Interviewer: The target is a VapC family toxin from a type II toxin-antitoxin system of Acidobacteriaceae.

Its sequence: MILLDTHILIWLLIAPDNLSPKAKKAILASRKSGPLALSAISLWEIAWLVENKRIAIDVSVDSFVKKCASYVQVLPITQEIAVRSVQFPKSYPNDPRDRIIGATAIVEGTRLLTHDKLIAKSGLVPLAL

The starting minibinder: NSMHVDTKEEAEAAMEALKKEIDELSALFRKYEKGSPEAIAIEKRVSEIMDLFMEVFFQKLEL

Here is the predicted structure of the unmutated complex.
Amino acid sequence: MILLDTHILIWLLIAPDNLSPKAKKAILASRKSGPLALSAISLWEIAWLVENKRIAIDVSVDSFVKKCASYVQVLPITQEIAVRSVQFPKSYPNDPRDRIIGATAIVEGTRLLTHDKLIAKSGLVPLAL
Amino acid sequence: NSMHVDTKEEAEAAMEALKKEIDELSALFRKYEKGSPEAIAIEKRVSEIMDLFMEVFFQKLEL
């Protein structure tokens, strides 16, 4: 099982050519062994992006979020994840969404699939690439 | 519904056609009242096309 960051799932569904060859391979291999995972914070971010017309699809917010959730196992923001998300050093990106997603990977023991080079260079979360 | 492709070229053509259908349905969706029978039918069709697109994409990755 791998944990997708928010934009990896969006690109998989509507613009898969934005995914690197390595990301595509990791997704294919992970689907053969178990579900793809997503943080609950990523569902909120997707809903916000659709509501604010930042995603090039014209359906209801409810319809698109439901479709996204149908492709993944959605992981909740638990007490342990919330605590870990505020304990990252300043070398990790400051964005609360990135910190919640990274903490989810650590607590759930899943590898995070991301194109973010700062997250990758941090060495602070398990990576799928 | 399912789609089968045998080559990377067939997969790419199918994905482009499915994307074009989504774009056409998106334009049509904007013409109907939210929650109308027509808007609901369009959303159902978009959902089906997204499933087909994903299916073809994963077949392409194995070719």

Designer: All structures and binding changes here are computed predictions, not measurements.

Interviewer: How does predicted affinity change with the binder substitutions F29M and L61D?

Designer: It falls sharply. M29 still lies against target D58 and V59. D61 keeps target L28 and forms a salt bridge with K32, but loses K24. A charge may suit this greasy spot poorly, though either substitution could be responsible.

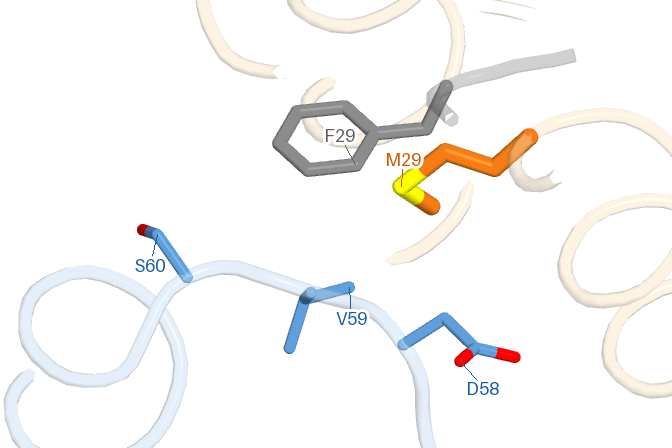
F29M near target D58, V59 and S60, with the old side chain gray, the new one orange and target residues blue. Here and below, any dashes link polar atoms that lie close in one sampled model; some don't hold up in repeat predictions, and the text doesn't count them.

Interviewer: How do D51E and F53M affect recognition of the target?

Designer: Predicted recognition suffers badly. The longer E51 keeps the salt bridge to target K67 but loses hydrogen bonding to Y71. Where F53 rested on target P16, M53 only grazes target L13 and I14.

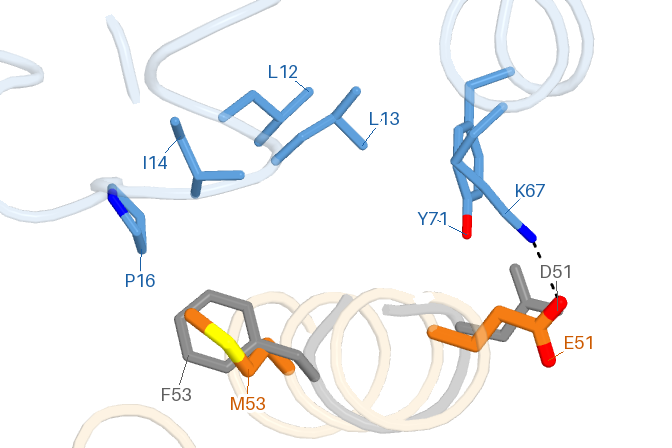
D51E and F53M near target L13, I14, P16, K67 and Y71.

Interviewer: What's the likely effect of S26Y with F58R?

Designer: Likely a large loss in binding. Binder S26 sat against target D58, and binder F58 against target I27, L28 and R31. This candidate cannot be placed reliably, so its new contacts are unknown.

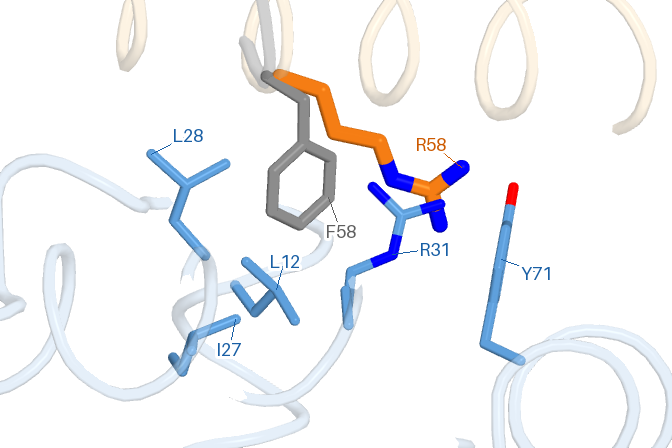
F58R laid onto the earlier pose, near target I27, L28 and R31.

Interviewer: Would you expect V46I and M50L to destabilise the complex?

Designer: No, it is likely stabilised, and this candidate becomes the current lead. I46 stays on target V59, where its extra carbon may fill space better. Position 50 gives up target L13, F64, K67 and Y71 for I57. Binder I22 also reaches target I57, and binder S26 hydrogen-bonds to the backbone of target D58. A snugger fit along that loop may explain the pair's gain.

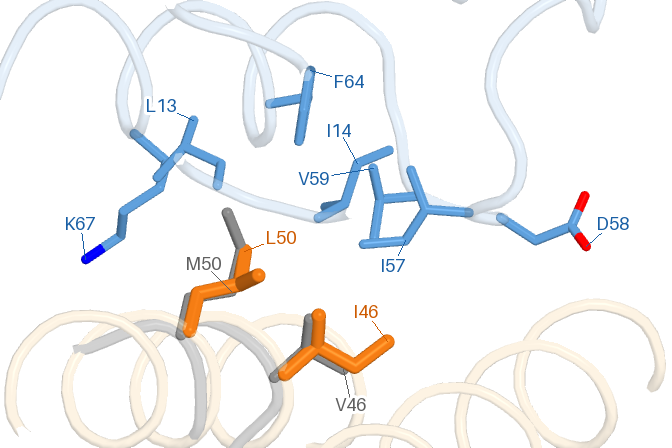
V46I and M50L near target L13, I57, V59 and F64.

Interviewer: Rate F58E and L61F as changes to that lead.

Designer: Very harmful, most likely. E58 forms a salt bridge with target R31 but abandons the hydrophobic L12, I27 and L28. F61 shifts from target K24 toward A29 and K32, keeping L28. The charge pair seems a poor replacement for the ring's packing.

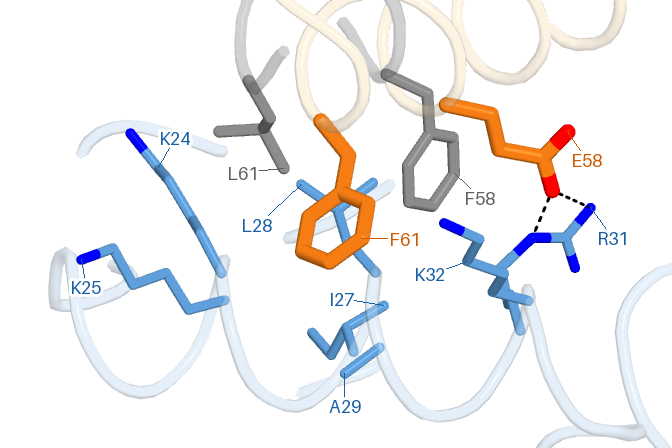
F58E and L61F near target K24, L28, R31 and K32.

Interviewer: Should a candidate with M15S and S26N keep, gain or lose binding?

Designer: It is likely to lose a great deal. Position 15 loses a faint touch on target P16, and binder I22 leaves target I57, while N26 preserves the contacts with target D58. These small shifts don't explain so large a drop.

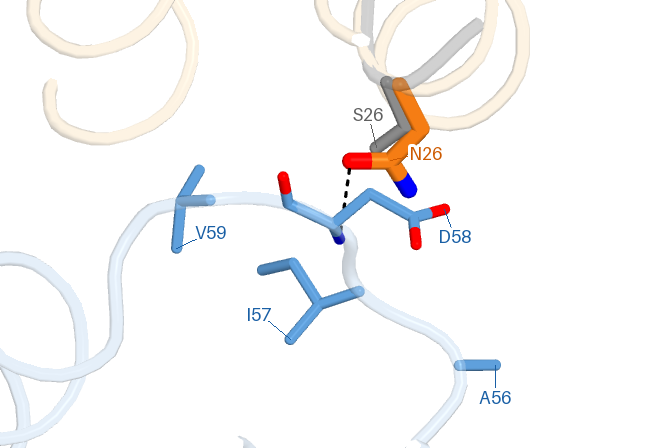
S26N near target I57, D58 and V59.

Interviewer: What happens to predicted affinity with F29E and I46L?

Designer: It drops steeply, and no dependable pose emerges. Both positions previously covered target V59. Position 29 also adjoined target D58, which might repel a glutamate.

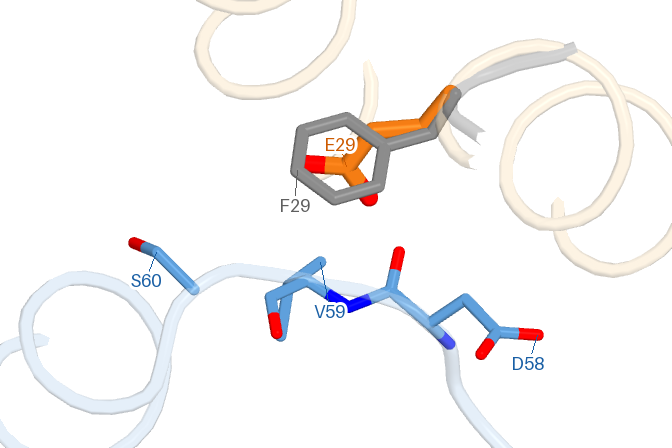
F29E laid onto the earlier pose, near target D58, V59 and S60.

Interviewer: How well is the target recognised with I22Y and F58R?

Designer: Far less well, by prediction. Binder I22 touched target I57, and binder F58 lay among target L12, I27, L28 and R31. The new arrangement is uncertain, but arginine would bring positive charge to a hydrophobic patch beside another arginine.

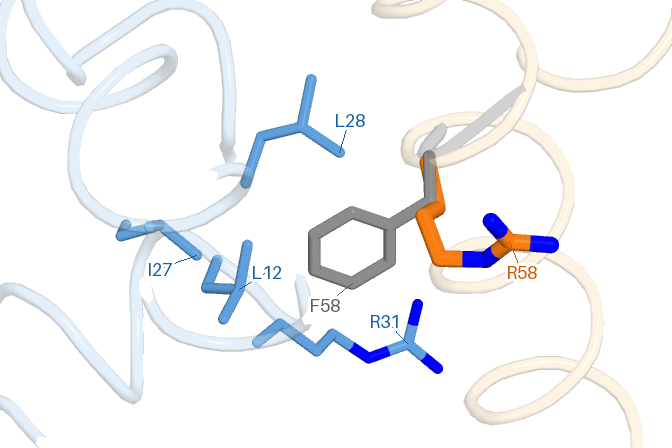
F58R superimposed on the earlier pose, beside target L12, I27, L28 and R31.

Interviewer: What are S26Y and F58R likely to do on the current lead?

Designer: Likely another large loss, with no trustworthy placement. Having I46 and L50 doesn't rescue the pair. Tyrosine may crowd target D58, and arginine may again be repelled by target R31.

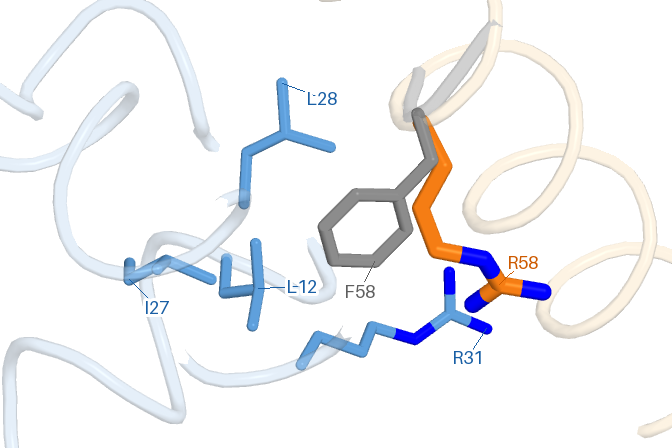
F58R overlaid on the earlier pose, with target L12, I27, L28 and R31.

Interviewer: Would M15H and E43Q destabilise the complex?

Designer: Yes, it is likely destabilised. H15 has no lasting target contact. Q43 keeps the hydrogen bond to the backbone of target S60, trades the side-chain bond for one to S63, and touches V59. A neutral amide may hold that loop less firmly than a carboxylate.

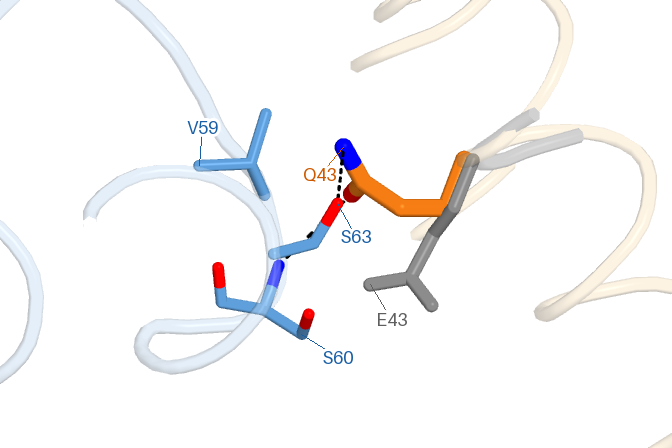
E43Q near target V59, S60 and S63.

Interviewer: How would you rate M54I with L61Y?

Designer: Most likely very damaging. I54 keeps target L12 and Y71 but loses L13, perhaps because branched isoleucine lacks methionine's reach. Y61 retains its packing and adds a hydrogen bond to target K24, yet the pair still fares poorly.

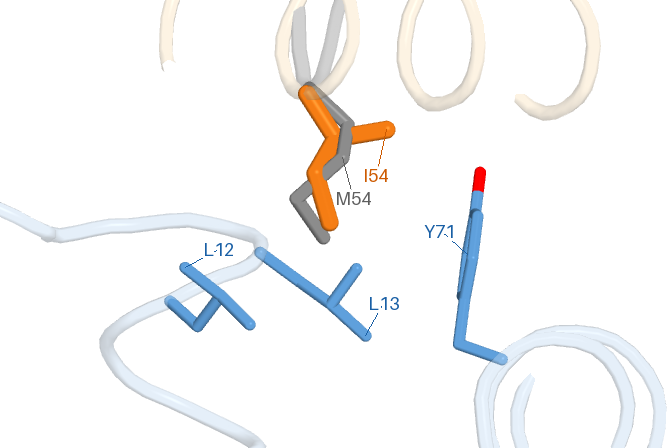
M54I near target L12, L13 and Y71.

Interviewer: Is binding kept, gained or lost with F29L and F57T?

Designer: Much is likely lost. L29 slips off target D58 and V59, and the small T57 no longer reaches target K24. Binder E43 also loses its hydrogen bonds to target S60, while binder E12 approaches the like-charged target D17. Removing both rings may loosen the fit broadly.

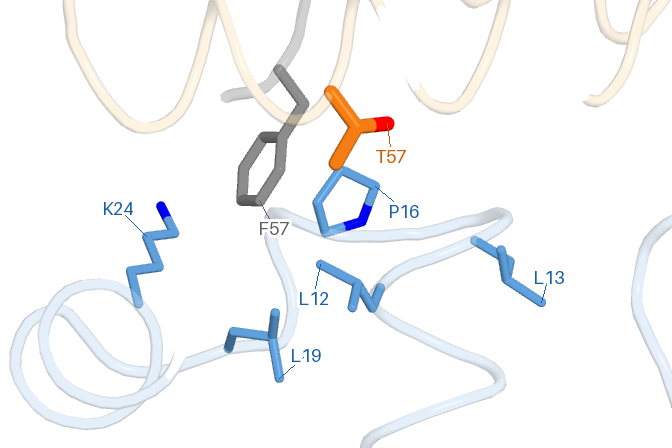
F57T near target L12, P16 and K24.

Interviewer: Describe the change in predicted affinity from I49L and F53A.

Designer: It rises, and both join the current lead. Position 49 has no steady target contact before or after, and A53 gives up the ring's packing against target L13 and P16. Binder S26 gains another hydrogen bond to target D58, though a few contacts elsewhere disappear. The helices may settle better, but the contacts don't clearly explain the gain.

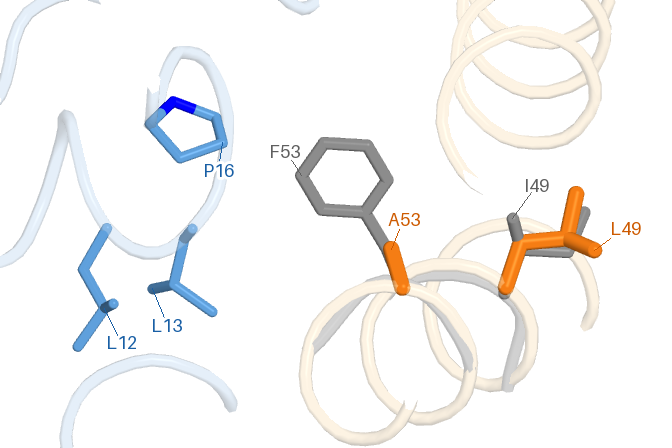
I49L and F53A with target L12, L13 and P16.

Interviewer: What's the likely effect of adding F29L and E55L?

Designer: Likely a loss in binding. L29 still meets target D58 and V59, and position 55 stays off the interface. Binder S26 loses its hydrogen bonds to target D58, which may reflect a shift along the loop.

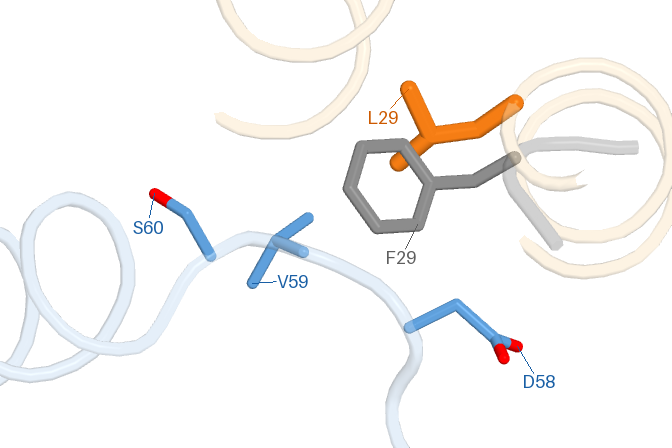
F29L near target D58, V59 and S60.

Interviewer: Would you expect F58R and L61R to make the complex less stable?

Designer: Yes, likely far less stable, with no reliable pose. The original residues covered target K24, I27, L28 and R31. Arginines plausibly sit badly on this hydrophobic surface edged with positive charge.

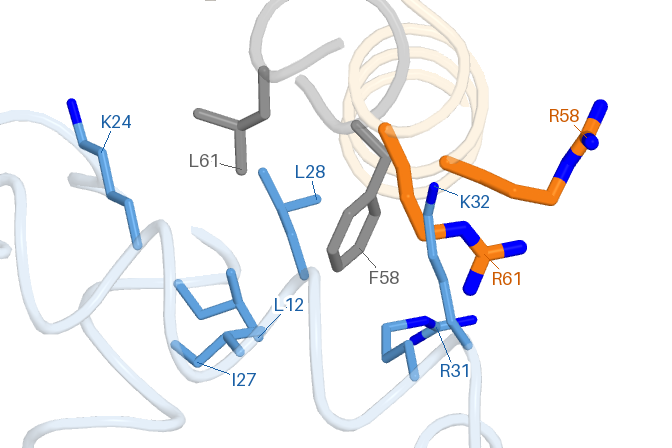
F58R and L61R near target K24, I27, L28 and R31.

Interviewer: Rate D51N together with L61R.

Designer: Severely harmful, most likely, and the binder's position is unresolved. Neutral asparagine cannot reproduce the salt bridge from binder D51 to target K67, and R61 would put a positive charge near target K24. Either could contribute.

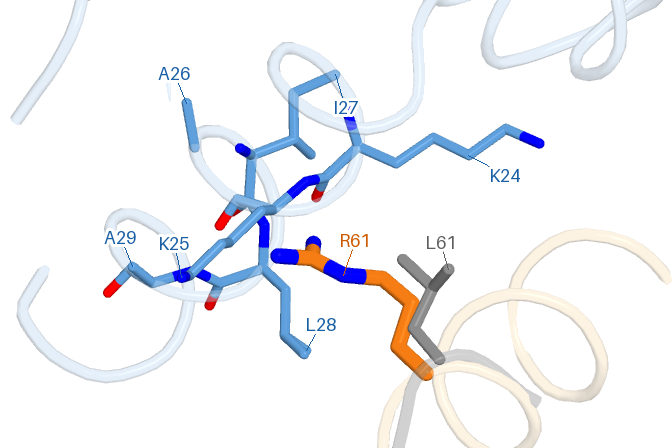
L61R laid onto the earlier pose, near target K24, I27 and L28.

Interviewer: Which design comes out best overall?

Designer: The one carrying V46I, M50L, I49L and F53A. It is predicted to bind far better than the start, with a confidently modelled interface.

Its sequence: NSMHVDTKEEAEAAMEALKKEIDELSALFRKYEKGSPEAIAIEKRISELLDLAMEVFFQKLEL

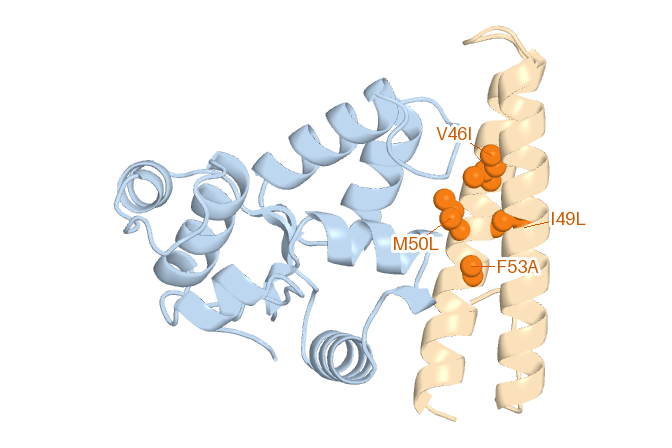
The whole final complex, target pale blue and binder pale orange, with side chains that differ from the start as orange spheres.

Interviewer: What does this target want from a binder?

Designer: The predictions favor large hydrophobic side chains against its helices. Binder M54 covers target L12, L13 and Y71, while binder F57, F58 and L61 span target L12, P16, K24, I27, L28 and R31. At the target's D58 and V59 loop, they favor an aromatic F29 and an aliphatic I46 on the binder.

Polar partners complete the modelled fit: binder S26 and R30 with target D58, binder E43 with target S60, binder S47 and D51 with target K67, and binder E62 with target K32. The short acid at binder 51 also hydrogen-bonds to target Y71.

The predictions disfavor candidates with charge at binder 29, 58 or 61, even when a salt bridge forms, and those lacking the rings at 29 or 57. The ring at 53 appears dispensable, at least alongside L49. Because the substitutions came in pairs, each single-position preference remains an inference.